# Designing a Nanobody Against a Rieske Domain, One Change at a Time

The target is a Rieske domain-containing protein from Alicyclobacillaceae. The binder is a nanobody, a single antibody domain that makes contact mainly through three loops, CDR1, CDR2 and CDR3.

Target sequence: MSLVKVASLPALQEQSMQRVRVNDTDVLLLWVNGTVYAVSDTCTHARVSLADGWLEGDILCCPRHGGKFDLKTGKAVAFPAIRSLPKYLVHVDGEDVYVDVE

Starting nanobody sequence: QVQLQESGGGLVQAGGSLRLSCAASRSNDRIKIMNWYRQPPGMQRELVATIDRDGSPFYADSVKGRFTISRDRARNTVYLQMNSLKPEDTGVYYCNAIAIPRGSFYGQSYWGQGTQVTVSS

Predicted starting complex, target first:
Amino acid sequence: MSLVKVASLPALQEQSMQRVRVNDTDVLLLWVNGTVYAVSDTCTHARVSLADGWLEGDILCCPRHGGKFDLKTGKAVAFPAIRSLPKYLVHVDGEDVYVDVE
Amino acid sequence: QVQLQESGGGLVQAGGSLRLSCAASRSNDRIKIMNWYRQPPGMQRELVATIDRDGSPFYADSVKGRFTISRDRARNTVYLQMNSLKPEDTGVYYCNAIAIPRGSFYGQSYWGQGTQVTVSS
Repeated sequence: MSLVKVASLPALQEQSMQRVRVNDTDVLLLWVNGTVYAVSDTCTHARVSLADGWLEGDILCCPRHGGKFDLKTGKAVAFPAIRSLPKYLVHVDGEDVYVDVE
Repeated sequence: QVQLQESGGGLVQAGGSLRLSCAASRSNDRIKIMNWYRQPPGMQRELVATIDRDGSPFYADSVKGRFTISRDRARNTVYLQMNSLKPEDTGVYYCNAIAIPRGSFYGQSYWGQGTQVTVSS
């Protein structure tokens, strides 16, 4: 377990999405319906940053052709996305957000 | 809020061509992606073509090589050029936009009223 402090919770709550780099991994943090999610920032369909995408409820949408991923499971839910999006473990301690990319 | 107005539908002989247009209203919302869908008679609505903000197109297999999606940024308008039309292309064609309101990361889906395309043999 390799938790890394990556963000301020109040800042993430205000912005809804925040791209961070954890070791050699680009991570997208999201604040959705009272939950912090951490997923790979790289769309598995098109190798573009998901930080340039958008949200539809609990669904994260790729800016390239609209590939969609369920944030709760990481699963692709709309073609052209097929492969699951990696999810990472999140710990919140007070106002600090920690992520483990392993 | 985005309002979409389609035009260009009609009756055409098999092998013919039509060009559909979808004019989007000006808005503070950022349009991320524009789509054409169609609903064939008695069938579910299906994706035909997509164009993203960078102008990158995506096509359903059934229309690849025959249909071209494009856009005019100045007119905030998206086009669907439909060549080599087949009776199977018959249906109501809908324009769809995903737009993001200012200060949000949440996309909203907007639909036009649809335009009928009928391809006769």

Nothing here was measured in a lab: the structures are computed, and each effect is judged by how a structure prediction model scores the interface. Residues are numbered sequentially along each chain, so both proteins have an Asp52, and the text says which is meant.

Rieske domains typically hold an iron-sulfur cluster through two cysteines and two histidines. The modelled site has three neighboring parts. One is a strand carrying target Trp54 and Leu55, with Ser16 and Met17 close by. The second is a loop with the positively charged Arg64 and with His65. The third is a loop with Phe79 and Pro80. In the starting design, CDR3 covers the strand, CDR2 covers the two loops, and CDR1 reaches Trp54 and His65.

Each candidate below alters the best design so far, called the reference. A candidate that scores better becomes the new reference; otherwise the reference stays.

## 1. Ile98Leu

Binder Ile98 sits in CDR3 with its side chain against target Trp54. Leucine has the same number of carbons, branched differently. Does Trp54 accept the swap?

Prediction: computed binding goes down sharply, and the reference stays. The model cannot place Leu98 with confidence, so the contact with Trp54 is no longer dependable. Since size and greasiness barely change, the likely issue is side-chain shape.

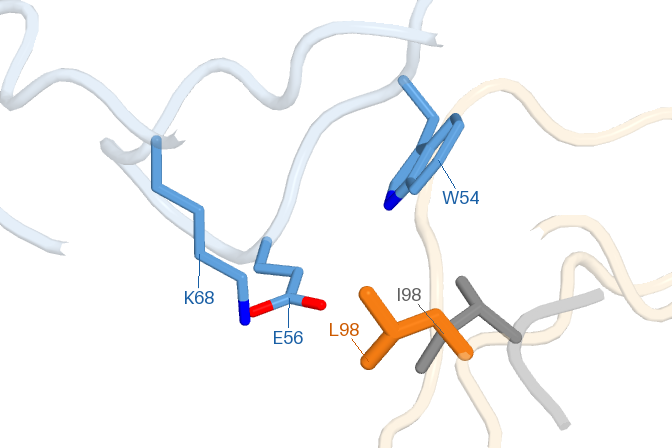
Close-up of Ile98Leu, with the old side chain in gray, the new one in orange, and target residues Trp54, Glu56 and Lys68 in blue. In every panel, a dashed line is a polar contact in that particular model; a bond that most other predictions lack is treated as absent in the text.

## 2. Phe105Val

Phe105, also in CDR3, lies against target Gln15, Ser16 and Met17, while its backbone hydrogen-bonds with the backbone of target Leu55. What happens when the large aromatic ring becomes a small, branched valine?

Prediction: the change is predicted to stabilize the complex, and it is carried forward. Val105 keeps the backbone hydrogen bond and the contacts with Ser16 and Met17. It gives up Gln15 and gains side-chain contact with Leu55. A smaller side chain may simply fit this stretch better.

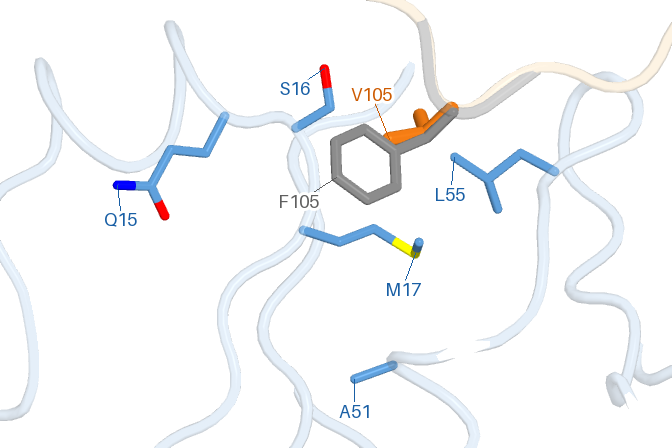
Close-up of Phe105Val beside target residues Gln15, Ser16, Met17, Ala51 and Leu55.

## 3. Gly107Ala

Gly107 follows two positions later in CDR3. Having no side chain, it contributes a backbone-to-backbone hydrogen bond with target Leu55. Can the position take one extra methyl group?

Prediction: computed binding goes down, so the reference is unchanged. Ala107 keeps the hydrogen bond and even touches target Trp54, so the listed contacts do not explain the loss. Slight crowding from the added methyl is one possibility.

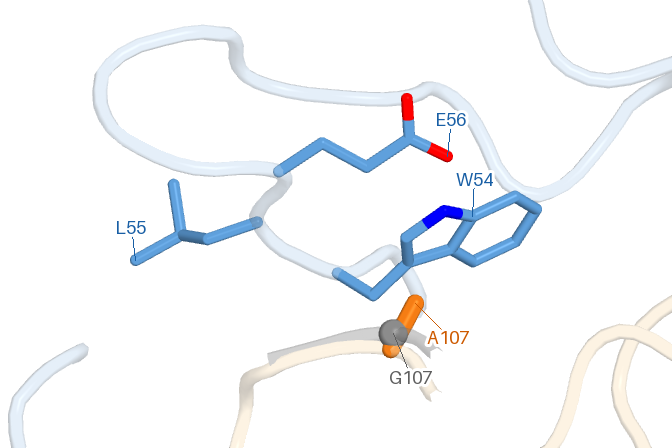
Close-up of Gly107Ala beside target residues Trp54, Leu55 and Glu56.

## 4. Ile33Gln

In CDR1, Ile33 rests against target Trp54 and His65. Glutamine is of similar length but ends in a polar amide. Would a polar group serve as well here?

Prediction: the change is predicted to destabilize the complex, and it is dropped. Gln33 still meets Trp54 but loses His65. Nearby in CDR2, Ser56 and Pro57 lose their backbone hydrogen bonds to His65, and Ser56 also loses its side-chain packing there. A polar amide is probably a poorer match for this largely nonpolar contact.

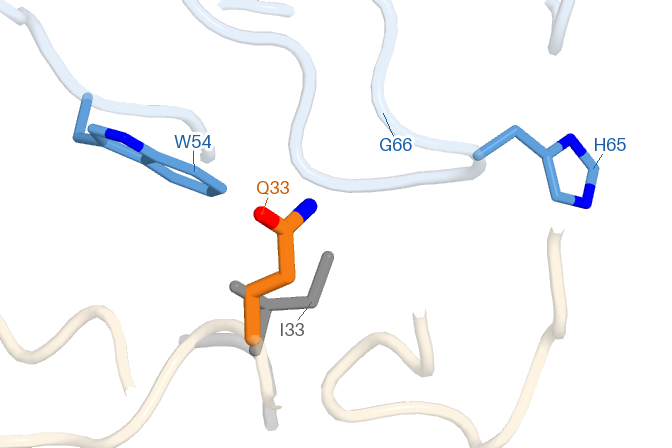
Close-up of Ile33Gln beside target residues Trp54, His65 and Gly66.

## 5. Phe58Tyr

Phe58, in CDR2, contacts target His65 and Phe79. Tyrosine keeps the ring and adds a hydroxyl group. Does that addition matter?

Prediction: computed binding stays about where it was, and the reference is kept. Tyr58 holds both contacts and also reaches target Pro80, but the extra contact brings no clear gain. The ring is retained, which may be why so little changes.

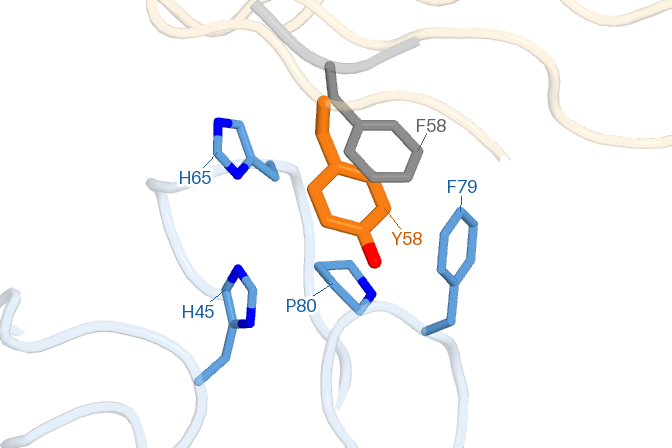
Close-up of Phe58Tyr beside target residues His65, Phe79 and Pro80.

## 6. Ser56Leu

Ser56 in CDR2 touches target Arg64 and His65 and makes two hydrogen bonds to His65, one of them from its backbone. Leucine cannot hydrogen-bond through its side chain. How much does the complex depend on that serine?

Prediction: the effect on computed binding is close to nil, and the reference stays. Leu56 contacts only Arg64. Both of the serine's hydrogen bonds disappear, as does the one from the backbone of Pro57. The contacts alone would suggest a loss, and they do not show what makes up for it.

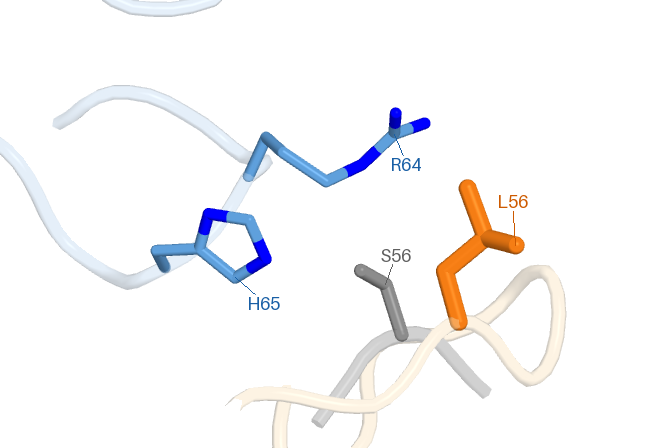
Close-up of Ser56Leu beside target residues Arg64 and His65.

## 7. Asp52Gly

Binder Asp52, in CDR2, forms a salt bridge with target Arg64. Glycine removes the whole side chain, charge included. Can the neighboring residues cover for it?

Prediction: computed binding goes down, and the change is not kept. Gly52 has only marginal contact with target Pro63 and Arg64. The likely cost is the lost negative charge opposite a positive arginine.

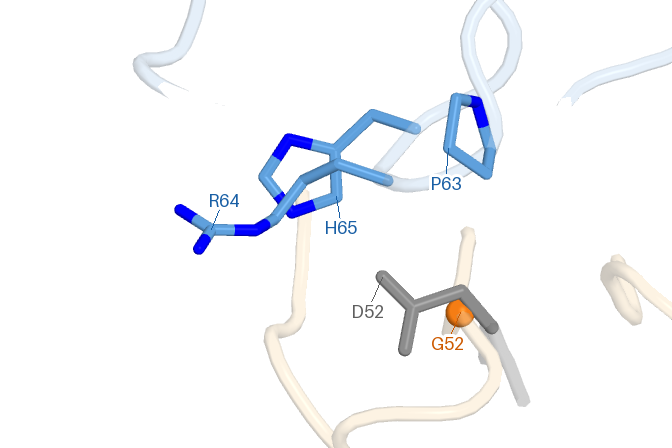
Close-up of Asp52Gly beside target residues Pro63, Arg64 and His65.

## 8. Lys32Met with Ile33Leu

Two neighboring CDR1 residues change together. The side chain of Lys32 hydrogen-bonds to the backbone of the target's own Asp52 and lies along target Trp54. Ile33 touches Trp54 and His65. What if the first becomes uncharged methionine and the second becomes leucine?

Prediction: the pair is predicted to stabilize the complex and joins the reference. Met32 gives up the hydrogen bond but stays against Trp54, and Leu33 keeps both of its contacts. In CDR2, binder Asp52 now also touches His65. A more nonpolar surface may suit Trp54, though the two changes were not tested apart, so neither can claim the gain.

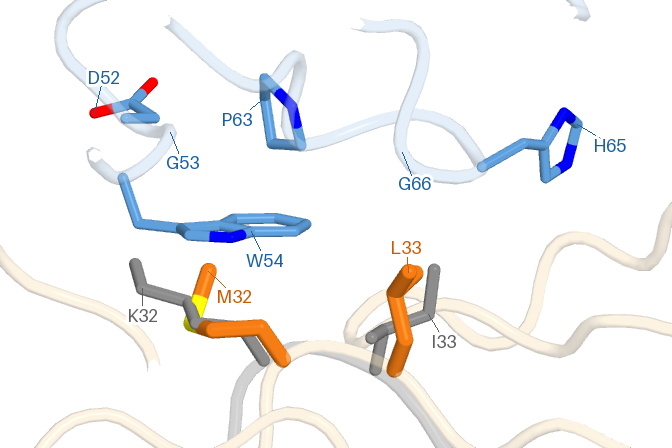
Close-up of Lys32Met and Ile33Leu beside target residues Asp52, Gly53, Trp54, Pro63, His65 and Gly66.

## 9. Asp52Asn

In the current reference, binder Asp52 pairs with target Arg64 through a salt bridge and touches both Arg64 and His65. Asparagine is nearly the same size but carries no charge. Is shape enough?

Prediction: computed binding drops a long way, and the reference stands. The side chain of Asn52 hydrogen-bonds to the backbone of Arg64, yet the salt bridge is gone and so is the contact with His65. Binder Asp54 loses its own salt bridge to Arg64, and Ser56 loses touch with that arginine. With size almost constant, the missing charge is the likeliest cause.

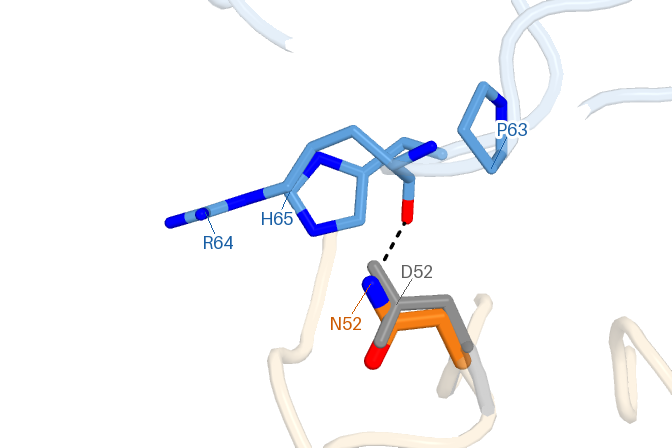
Close-up of Asp52Asn beside target residues Pro63, Arg64 and His65.

## 10. Asp52His

The same aspartate, with the same contacts to target Arg64 and His65, now becomes histidine, a ring that is neutral or positively charged. Could an aromatic side chain work beside Arg64?

Prediction: the change is predicted to destabilize the complex severely, and it is set aside. His52 has no reliable position in the model. Histidine cannot supply the negative charge that pairs with Arg64, which probably accounts for at least part of the loss.

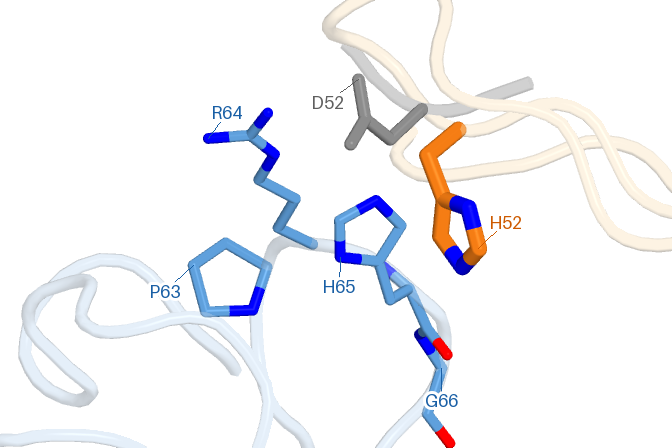
Close-up of Asp52His beside target residues Pro63, Arg64, His65 and Gly66.

## 11. Phe58Tyr, in the updated reference

With the CDR1 pair in place, Phe58 contacts target His65, Phe79 and Pro80. Does tyrosine's hydroxyl group make a difference in this setting?

Prediction: there is no clear shift in computed binding, so the reference remains. Tyr58 keeps His65 and Pro80 but no longer contacts Phe79. As the shared ring would suggest, the two residues look nearly interchangeable here.

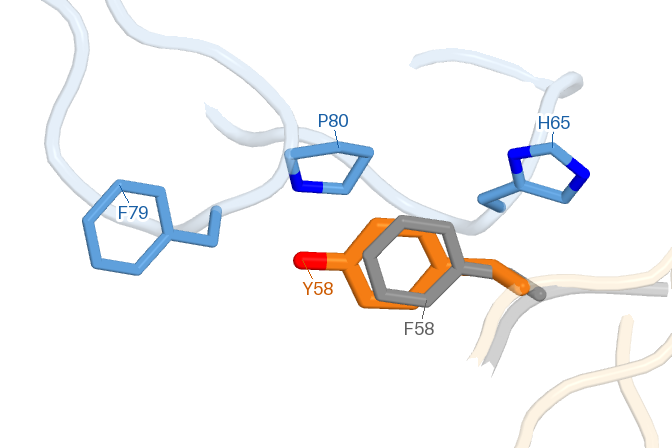
Close-up of Phe58Tyr in the updated reference beside target residues His65, Phe79 and Pro80.

## 12. Ile98Leu, in the updated reference

CDR3 residue Ile98 still lies against target Trp54. Does leucine fare any differently now that the surroundings have changed?

Prediction: computed binding goes down, and isoleucine stays. This time Leu98 is placed against Trp54, but Thr50 in CDR2 loses its contact with target His65. The difference in branching may disturb how the neighboring loops settle.

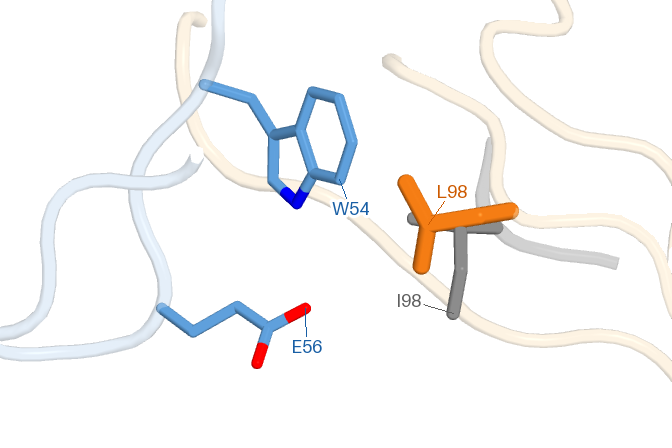
Close-up of Ile98Leu in the updated reference beside target residues Trp54 and Glu56.

## 13. Phe58Lys

Phe58 touches target His65, Phe79 and Pro80. Lysine is long and flexible, with a positive charge at its tip. Can it replace the ring?

Prediction: the change is predicted to destabilize the complex and is not adopted. Lys58 still meets His65 and Pro80 but loses Phe79. A charged side chain is probably a poor match for a mostly nonpolar patch.

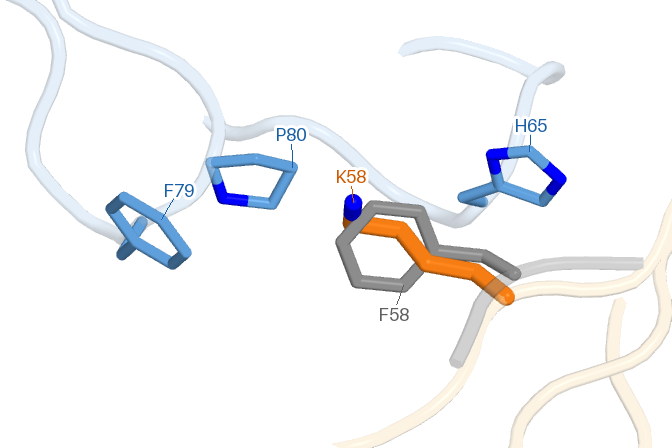
Close-up of Phe58Lys beside target residues His65, Phe79 and Pro80.

## 14. Ile100Ser

Ile100 in CDR3 is another residue in contact with target Trp54. Serine is smaller and polar. Is there enough support around Trp54 without the isoleucine?

Prediction: computed binding goes down, leaving the reference as it was. Ser100 makes no lasting contact with the target. It is likely too small and too polar to replace the nonpolar contact.

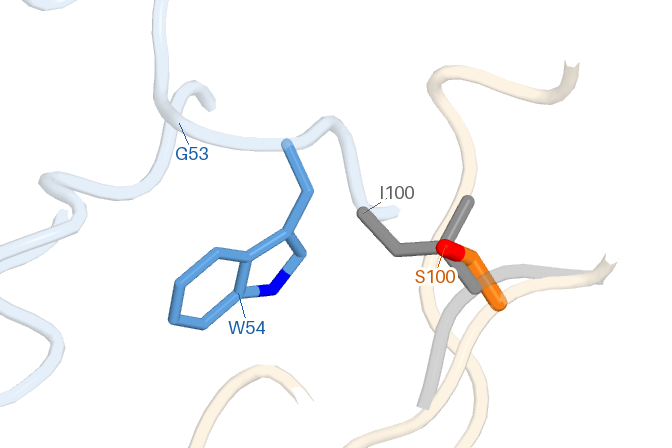
Close-up of Ile100Ser beside target residues Gly53 and Trp54.

## 15. Ile100Trp

Here the same isoleucine, again in contact with target Trp54, becomes tryptophan, the largest side chain. Would two aromatic residues make a better pair?

Prediction: a large fall in computed binding follows, and the change is rejected. The model gives Trp100 no dependable position. The side chain is probably too bulky for the space that isoleucine occupies.

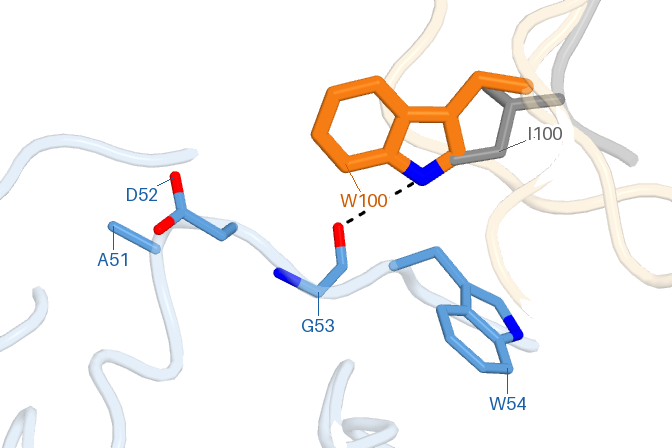
Close-up of Ile100Trp beside target residues Ala51, Asp52, Gly53 and Trp54.

## 16. Leu33Lys with Asp54Leu

Leu33 in CDR1 touches target Trp54 and His65, and Asp54 in CDR2 forms a salt bridge with target Arg64. This candidate puts a positive charge at the first position and removes a negative one at the second. Can the interface absorb both?

Prediction: the pair is predicted to destabilize the complex badly, and neither change is kept. Lys33 holds Trp54 but loses His65, while Leu54 touches Arg64 without a salt bridge. The shift in charge near a positive arginine is a plausible cause, but the shares of the two changes cannot be separated.

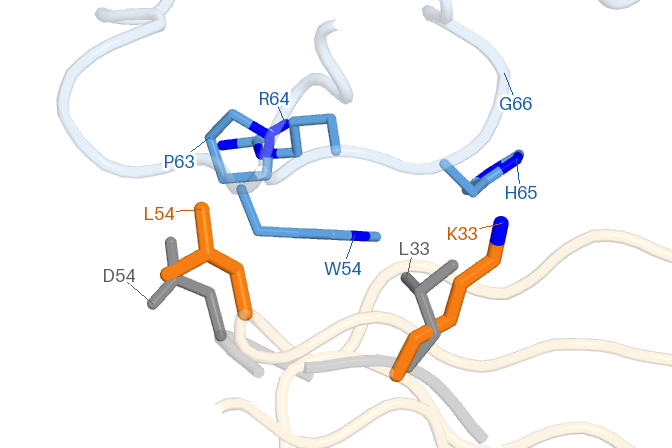
Close-up of Leu33Lys and Asp54Leu beside target residues Trp54, Pro63, Arg64, His65 and Gly66.

## 17. Phe58Leu

Phe58 spans target His65, Phe79 and Pro80. Leucine is also nonpolar, but smaller and without a ring. Is the aromatic ring needed?

Prediction: computed binding goes up, and Leu58 enters the reference. It touches the same three target residues, so the contacts alone do not explain the gain. A more compact nonpolar side chain may fit the patch better.

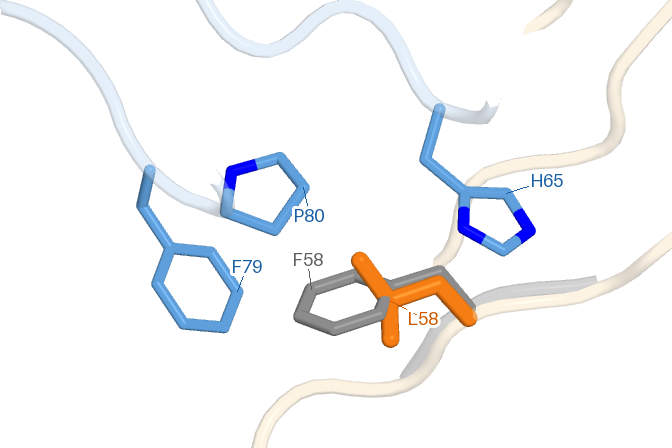
Close-up of Phe58Leu beside target residues His65, Phe79 and Pro80.

## 18. Leu33Phe with Leu58Lys

Leu33 meets target Trp54 and His65, while Leu58 meets His65, Phe79 and Pro80. The first becomes a larger aromatic residue and the second a charged one. Does the site tolerate the combination?

Prediction: computed binding falls steeply, and the reference keeps both leucines. Neither new side chain is placed with confidence. Added bulk at 33 and charge at 58 may both contribute, but this candidate cannot tell them apart.

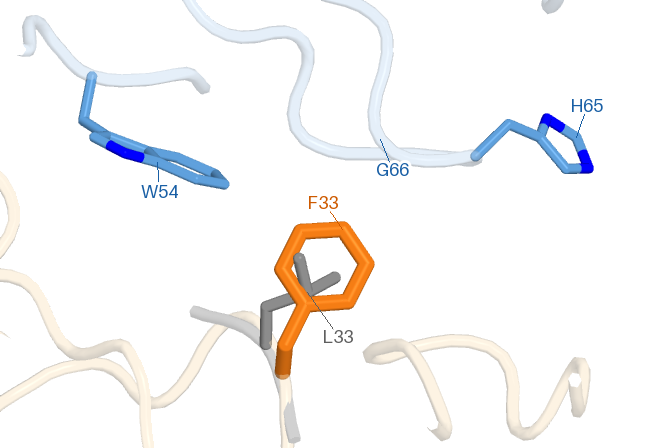
Close-up of Leu33Phe beside target residues Trp54, His65 and Gly66.

## The best design

The best design carries Lys32Met, Ile33Leu, Phe58Leu and Phe105Val. Its computed binding is far better than that of the starting nanobody, and its interface is modelled with confidence.

Final nanobody sequence: QVQLQESGGGLVQAGGSLRLSCAASRSNDRIMLMNWYRQPPGMQRELVATIDRDGSPLYADSVKGRFTISRDRARNTVYLQMNSLKPEDTGVYYCNAIAIPRGSVYGQSYWGQGTQVTVSS

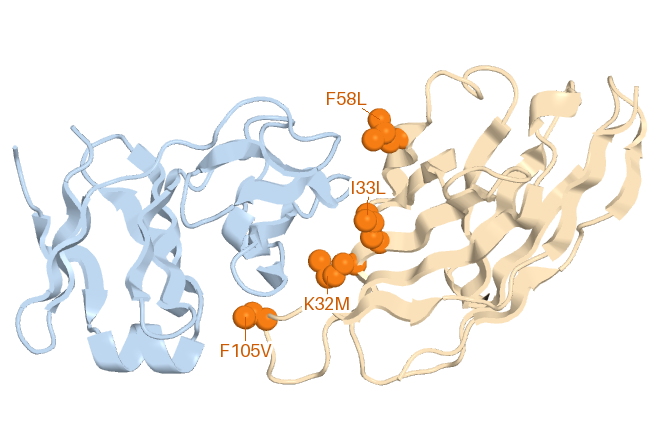
The whole final complex, with the target in pale blue, the binder in pale orange, and the side chains that differ from the start as orange spheres.

## What this target wants from a binder

Around target Trp54, the predictions favor mid-sized nonpolar side chains. Isoleucine is preferred to leucine at 98, and to both serine and tryptophan at 100. At 33, glutamine is unfavorable, and leucine belongs to the best design. Leucine arrived there together with Met32, however, so their separate values are unknown. Lysine and phenylalanine at 33 were tried only alongside other changes, so the case against them is weaker.

Opposite target Arg64, the predictions favor a negative charge at binder position 52: glycine, asparagine and histidine all do worse than aspartate. Asp54 also forms a salt bridge with Arg64, but it was altered only as part of a pair, so keeping it is a cautious choice. Position 56 looks more forgiving, since leucine there makes little difference.

Against target His65, Phe79 and Pro80, position 58 favors compact, nonpolar leucine. Phenylalanine and tyrosine are about equal to each other, and lysine is worse than phenylalanine. Along target Ser16, Met17 and Leu55, valine is favored over phenylalanine at 105, and glycine over alanine at 107.

Overall, the predictions favor compact nonpolar contacts around a negative charge facing Arg64. They advise against polar or oversized side chains near Trp54, and against losing the charge at 52. Contact lists are only a partial guide, because some candidates kept their contacts and still scored worse, while another lost several at no clear cost.